Researcher: This site mixes greasy side chains with polar and acidic ones along a strand, a helix and nearby loops. How does a binder cover the former while giving the latter partners? The target is the TNT 1-94-like beta-barrel domain-containing protein from Ustilago, a retrovirus-related Pol polyprotein, perhaps only one domain of it.

Target sequence: MSKWQEPLNAKETVHWILDLGVSYHMVNSYDMLIHPRTCQKCLITARNEVLEVTAIGDINISTDYRDIPLQNILYVKHLNVNLLSTNSLTDDGAQVILDNTGGLIYLINSMTLKVAKNCKQGLLEF

Starting 63-residue minibinder: DEEIAEKIFQRLEDYFKKYGRLKESYRELEDGLWRFYFIANNRLYTFVFRLNGKFVSLTIRKA

Here is the predicted structure of the unmutated complex.
Amino acid sequence: MSKWQEPLNAKETVHWILDLGVSYHMVNSYDMLIHPRTCQKCLITARNEVLEVTAIGDINISTDYRDIPLQNILYVKHLNVNLLSTNSLTDDGAQVILDNTGGLIYLINSMTLKVAKNCKQGLLEF
Amino acid sequence: DEEIAEKIFQRLEDYFKKYGRLKESYRELEDGLWRFYFIANNRLYTFVFRLNGKFVSLTIRKA
């Protein structure tokens, strides 16, 4: 127990890691998926990790100004952190810029997502 | 230094050949920075390094 409390202002903060080695966005919470559909699939990542996928759906990322829809999100129950795939983003037309402070994602509709790299153990917040 | 740049470029090229379906690669030196370009999986990857091999940035967009 003991926890809660931890950041009162982060109630809709979702921690993502921007990942170059996966082809799909992945989440570890089924409740994040919109229109979830069951599936059974095992993926092997570029790091030779075996991931068990049991659902796929869409997600709506809430920002201060608007919601950003993402499609084809895999649910992986045992994933330690949510993964945002640079491959999937660029397939949708985004431009991703990474440096030693984090990343910037320029979406086709002129929206920008700023992703801070490991300000606190490599966590990324929107 | 040219030797450092060649080693980094070769490692990245090997990665994209193995995992990225590499179509084209090249490099240039501009304003004291190495710029490595890889076209792989319909994407353009642009790496920027300092002369001593320190990573500066990576830009990824649809090619």

Modeller: Every structure and change in binding here is computed, not measured. Each design is compared with the parent, the best design so far.

Researcher: First come V56K, S57H, L58Y and I60Y, in the binder's fourth strand. Val56 and Ser57 only graze the target. Leu58 packs against target Leu98, Ile60 against target Leu20 and Thr90, and their backbones hydrogen-bond to target Leu98 and Val96 respectively. Characterise the outcome.

Modeller: Greatly impaired predicted binding, with no reliable placement on the target. The tyrosines may crowd the paired strands, though no replacement is isolated.

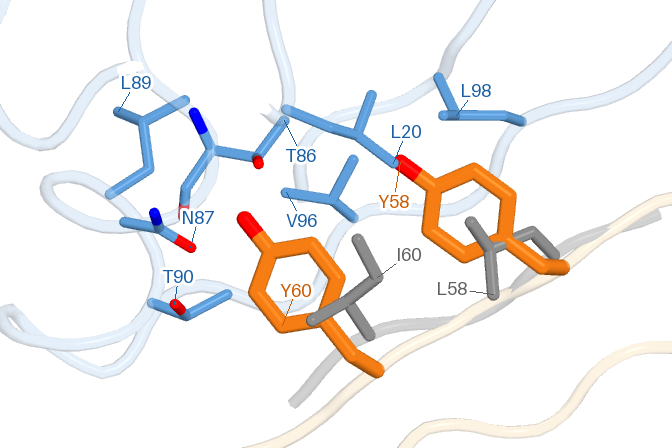
L58Y and I60Y overlaid on the parent's pose near target Leu20, Thr90, Val96 and Leu98, with old side chains gray, new ones orange and target residues blue. Each close-up shows one of several predicted models, with close polar atoms joined by dashes; the text goes by what most predictions agree on, which may be fewer bonds.

Researcher: Binder Tyr45 brushes target Asn87, loop residue Phe55 rests on target Asp99, and Arg61 on target Gln95. With Y45L, F55L, L58I and R61D, would binding get stronger?

Modeller: No, it is predicted to weaken sharply. No convincing complex forms, and the blame cannot be apportioned.

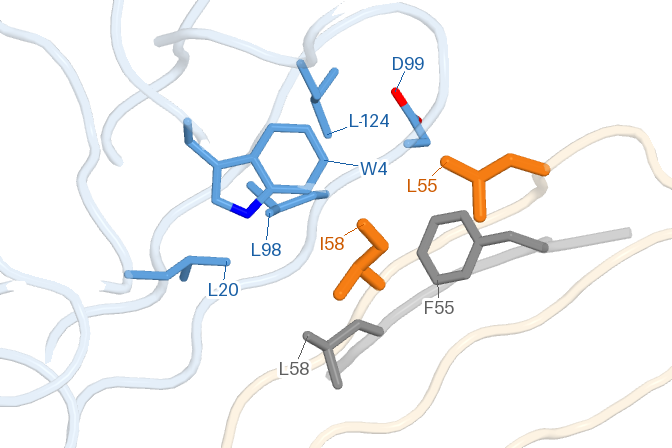
L58I and F55L near target Leu20, Leu98, Asp99 and Leu124.

Researcher: How do N41D and S57H look? Asn41, in a binder loop, has no steady contact, while Ser57 skims target Leu98 and Asp99.

Modeller: Promising: predicted binding improves, making this the parent. Asp41 stays clear and His57 adds only a light touch on target Ile97. Elsewhere, binder Tyr15 and Tyr19 settle on target Leu123 and Ala46 respectively, and binder Lys62 hydrogen-bonds to target Asp91's backbone. The binder may sit more snugly overall.

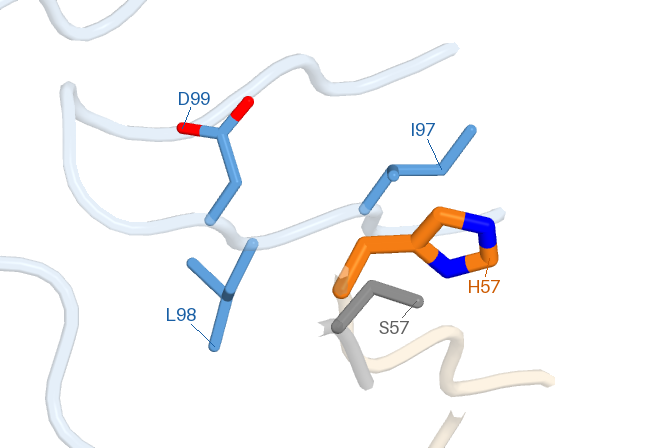
S57H beside target Ile97, Leu98 and Asp99.

Researcher: Gain, loss or no change from R61Y, where arginine lies against target Gln95?

Modeller: A large predicted loss, leaving the binding arrangement uncertain. A flexible, charged side chain may suit this polar neighbour better than a rigid ring.

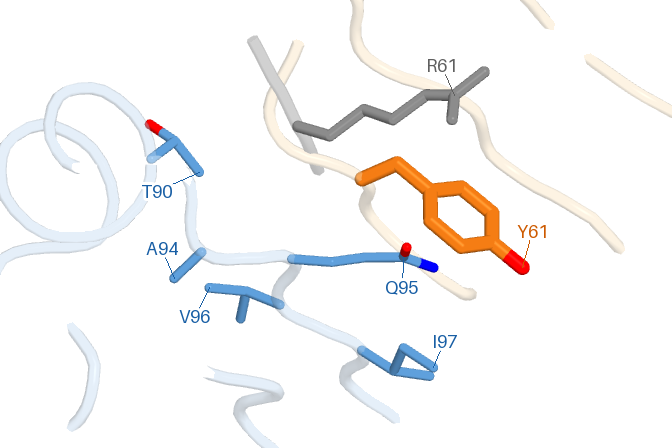
R61Y overlaid on the parent's pose near target Ala94, Gln95 and Ile97.

Researcher: Val56 grazes target Leu98 and Asp99, and Leu58 packs on that leucine. Is the V56R, L58Y variant a stronger binder?

Modeller: No, a far weaker one in the prediction, with no dependable pose. Both designs containing Tyr58 fare badly, suggesting limited room, but both also change position 56.

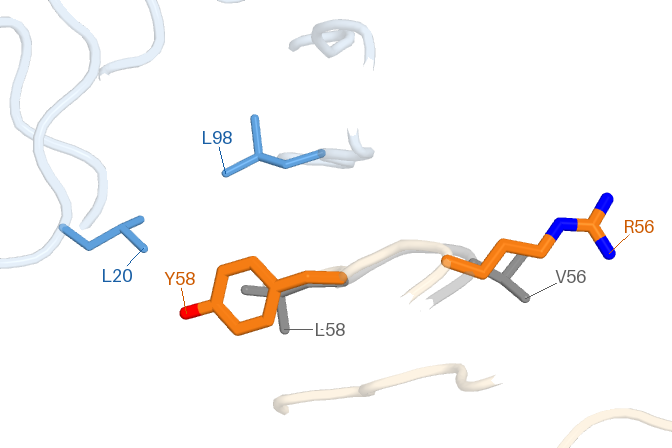
L58Y and V56R with target Leu20 and Leu98.

Researcher: Tyr15, on the binder's helix, lies against target Leu123 and Leu124. Characterise the outcome of Y15F.

Modeller: Impaired predicted binding. Phe15 meets target Phe126 instead, and binder Lys62 stops packing on target Asp91. Removing the hydroxyl may shift how the helix sits.

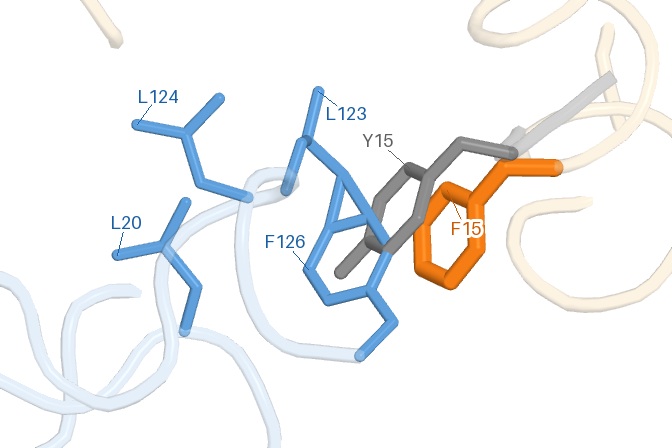
Y15F among target Leu20, Leu123, Leu124 and Phe126.

Researcher: Thr59, in the fourth strand, contacts target Gln95. If the binder carried T59V, would binding get stronger?

Modeller: Yes, it is expected to, and this becomes the parent. Val59 packs against both Gln95 and Ile97 of the target, although binder Tyr19 loosens from target Ala46. Valine keeps threonine's strand-friendly branching while swapping hydroxyl for methyl, probably a better match for isoleucine.

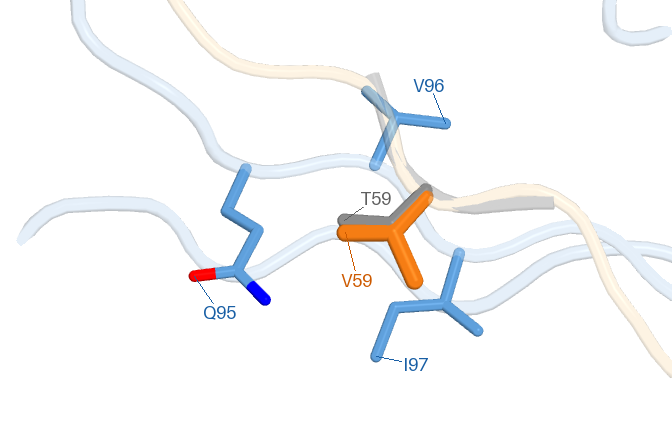
T59V opposite target Gln95, Val96 and Ile97.

Researcher: How do Y26R and K54E look? Neither Tyr26, in the binder's first strand, nor Lys54, in a loop, steadily touches the target.

Modeller: Poor; modelled binding deteriorates. The new residues make no steady contact either, so contacts offer no explanation.

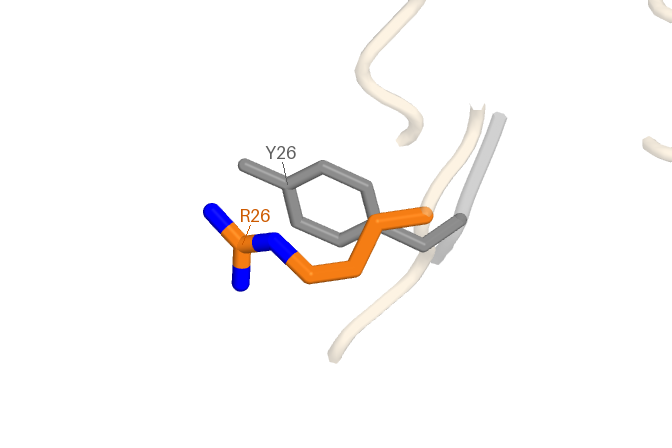
Y26R, with no target residue close enough to draw.

Researcher: Next are Y15L, Y19Q, R43K and V56K. In this parent Tyr15 has no steady contact, Tyr19 brushes target Ala46, and Val56 target Asp99. Arg43, on the third strand, engages the target's helix, hydrogen-bonding to Thr90 and Asn87's backbone and forming a salt bridge with Asp91. Gain, loss or no change?

Modeller: A predicted loss. Lys43 preserves those polar bonds and Lys56 still grazes target Asp99, but Leu15 and Gln19 make no steady contact, and binder Ile60 leaves target Leu20. No single cause stands out.

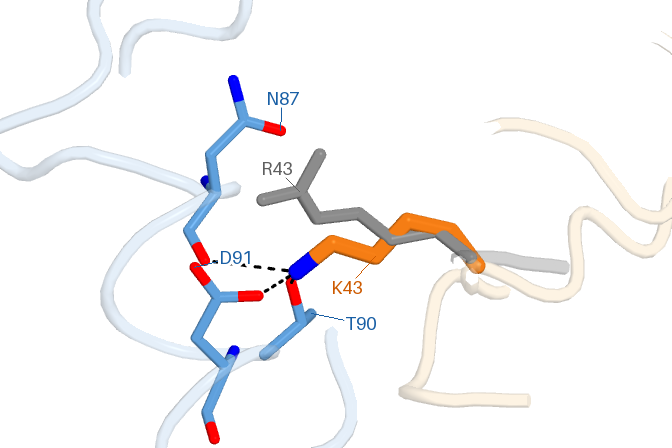
R43K facing target Asn87, Thr90 and Asp91.

Researcher: Phe55 rests on target Asp99 and Arg61 on target Gln95. Is the F55Y, R61E variant a stronger binder?

Modeller: No, it is computed to be much weaker, with no credible docking. Either the added hydroxyl or the reversed charge could be responsible.

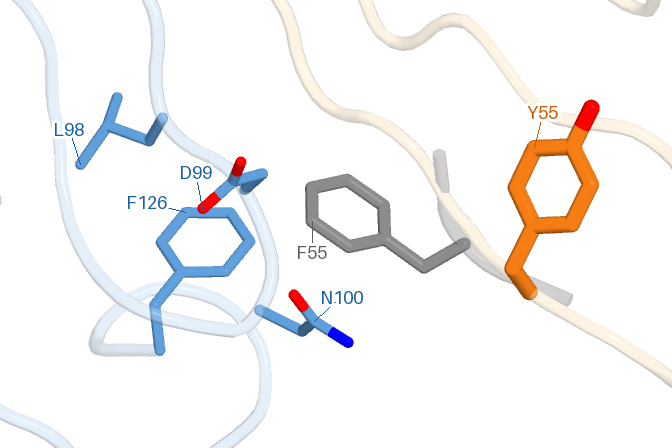
F55Y overlaid on the parent's pose near target Leu98, Asp99, Asn100 and Phe126.

Researcher: Characterise the outcome of R43E with L58E, replacing the binder's partners for target Asp91 and Leu98.

Modeller: Severely impaired predicted binding, without a trustworthy pose. Glu43 would probably repel the aspartate, while Glu58 would put charge against a hydrophobic surface.

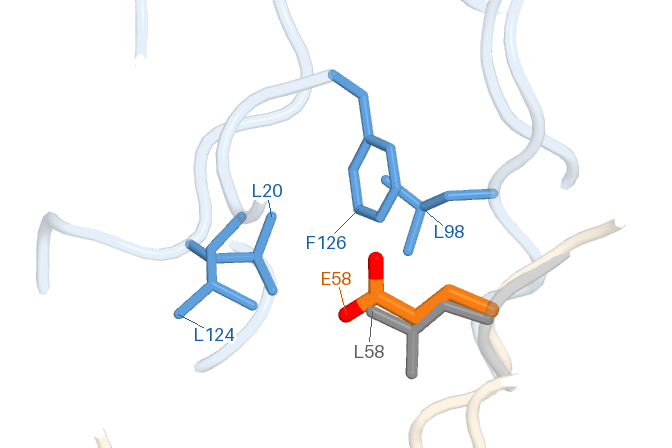
L58E overlaid on the parent's pose near target Leu20, Leu98, Leu124 and Phe126.

Researcher: Helix residue Arg11 has no steady target contact, and Phe55 lies on target Asp99. With R11I and F55K, would binding get stronger?

Modeller: No, the prediction is far weaker, and the binder finds no clear position. Lysine might seem a natural partner for aspartate, but the ring's packing may matter more. R11I could also contribute.

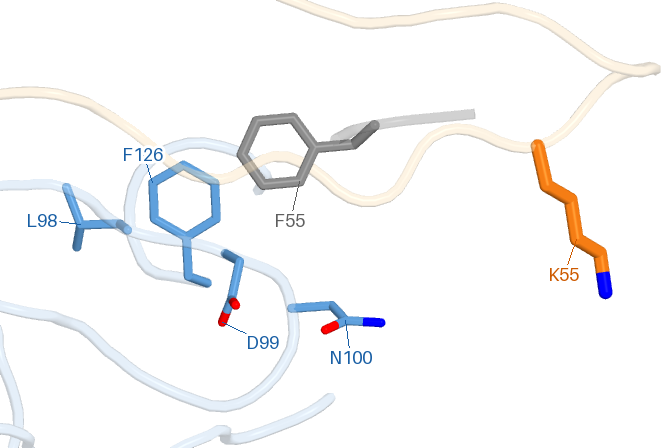
F55K overlaid on the parent's pose near target Leu98, Asp99, Asn100 and Phe126.

Researcher: How do L12Y and L58K look? Helix residue Leu12 lightly touches target Leu123 and Leu124, while Leu58 pairs with target Leu98.

Modeller: Very poor; predicted binding falls steeply. Tyr12 has no steady contact, yet Lys58 keeps the backbone bond and packing with target Leu98. Retaining a contact may not offset the cost of placing charge among leucines, though Tyr12 could share the blame.

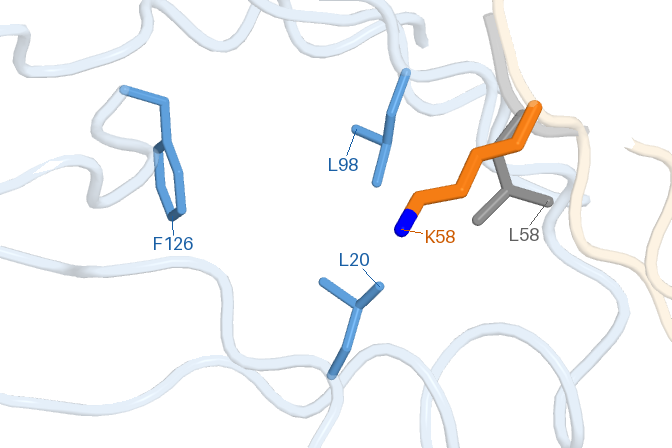
L58K near target Leu20, Leu98 and Phe126.

Researcher: R43I, F55I, L58I and I60V alter the binder's contacts with target Asp91, Asp99, Leu98 and Leu20 respectively. Gain, loss or no change?

Modeller: A heavy predicted loss, with no settled complex. Isoleucine cannot supply Arg43's salt bridge, and the other replacements reshape or shrink the packing surface, so several causes are plausible.

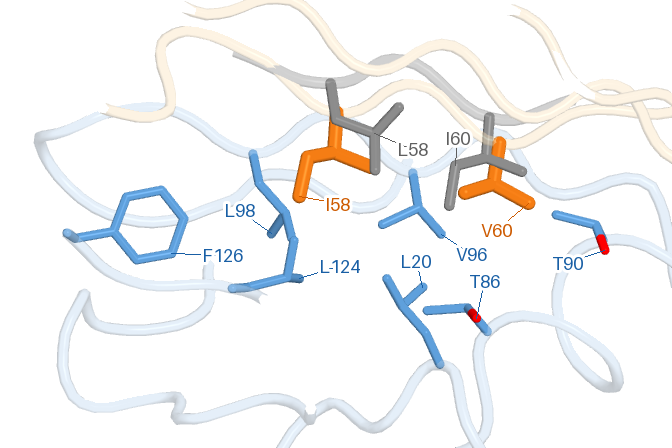
I60V and L58I near target Leu20, Thr90, Val96 and Leu98.

Researcher: Lys23, in the first strand, makes no steady contact, while Arg43 bonds to the target's helix. Is the K23S, R43K variant a stronger binder?

Modeller: No, it is predicted to bind about as well, and the parent stays. Ser23 remains uninvolved, and Lys43 keeps the bonds to target Asn87, Thr90 and Asp91. A long, positive side chain seems sufficient, so the earlier loss involving R43K probably came from its companions.

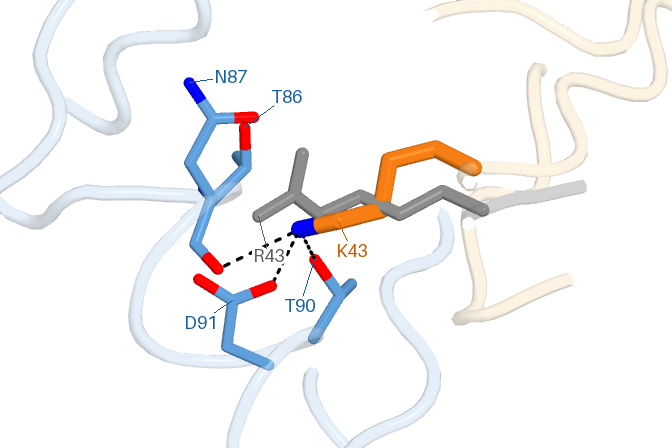
R43K beside target Thr86, Asn87, Thr90 and Asp91.

Researcher: Characterise the outcome of R61Y on the parent containing Val59, where Arg61 still contacts target Gln95.

Modeller: Impaired predicted binding, though less drastically than before. Tyr61 packs on target Gln95, but binder Lys62 loses its packing on target Asp91. The ring may disturb the end of the strand.

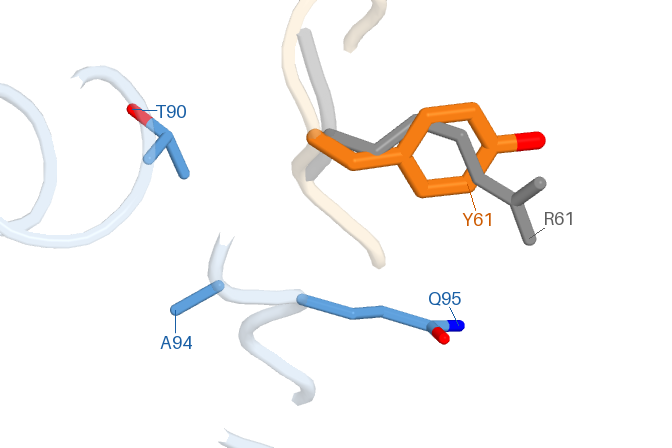
R61Y near target Thr90, Ala94 and Gln95.

Researcher: E2R, I8R and K17R lie in the binder's helix, and E28K in its first strand. None of the original residues steadily touches the target. Would binding get stronger?

Modeller: Yes, in the prediction, and this becomes the parent. Only Arg8 among them makes steady contact, against target Phe126. Binder Arg11 gains a hydrogen bond to target Gly122's backbone, while binder His57 and Ile60 lose packing on target Asp99 and Leu20 respectively. Arginine can lie favorably against an aromatic ring, but the credit belongs to the group.

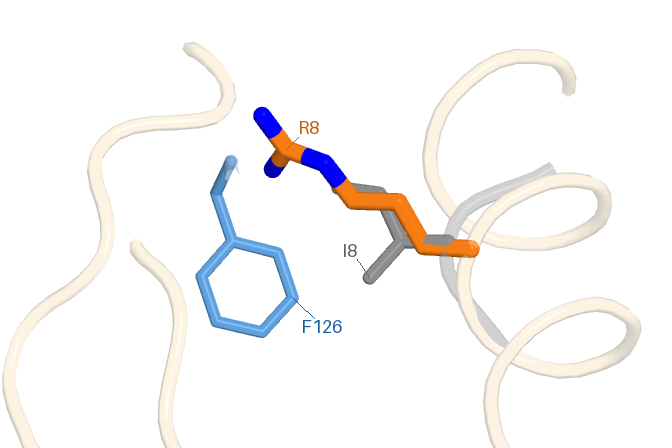
I8R beside target Phe126.

Researcher: Leu12 now packs against target Phe126. How does L12M look?

Modeller: Very poor; computed binding drops markedly. Met12 still meets target Phe126, and binder Tyr45 and His57 gain packing on target Leu123 and Asp99 respectively. However, binder Arg8 leaves that phenylalanine, and binder Arg11 loses its backbone partners, target Gly122 and Glu125. Leucine's shape may hold the helix in position against this loop.

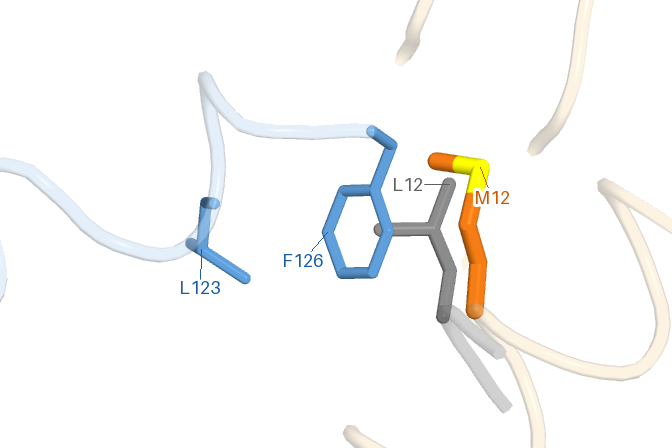
L12M near target Leu123 and Phe126.

Researcher: Which design comes out best overall?

Modeller: The one carrying E2R, I8R, K17R, E28K, N41D, S57H and T59V. Its predicted binding is far better than the start's, with a confidently modelled interface.

Final sequence: DREIAEKRFQRLEDYFRKYGRLKESYRKLEDGLWRFYFIADNRLYTFVFRLNGKFVHLVIRKA

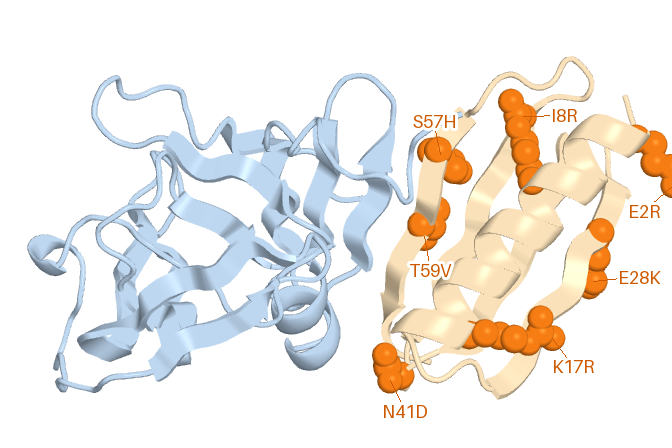
The final complex, with the target pale blue, the binder pale orange and side chains differing from the start as orange spheres.

Researcher: What does this target want from a binder?

Modeller: The predictions favor a strand whose backbone pairs with target Val96 and Leu98, carrying binder Leu58, Val59 and Ile60 for hydrophobic packing. They favor arginine or lysine at binder position 43, facing target Asn87, Thr90 and Asp91, and arginine over tyrosine at 61. The target's loop around Leu123 and Phe126 is covered by binder Leu12, Tyr15, Phe16, Phe47, Phe49 and Phe55, with Arg8 against the target's ring and Arg11 bonding to the loop's backbone.

They disfavor methionine at binder position 12 and phenylalanine at 15. Charge or extra bulk at 58, acids at 43 or 61, and replacing Phe55 or Ile60 also look best avoided, although those changes appear only in combinations.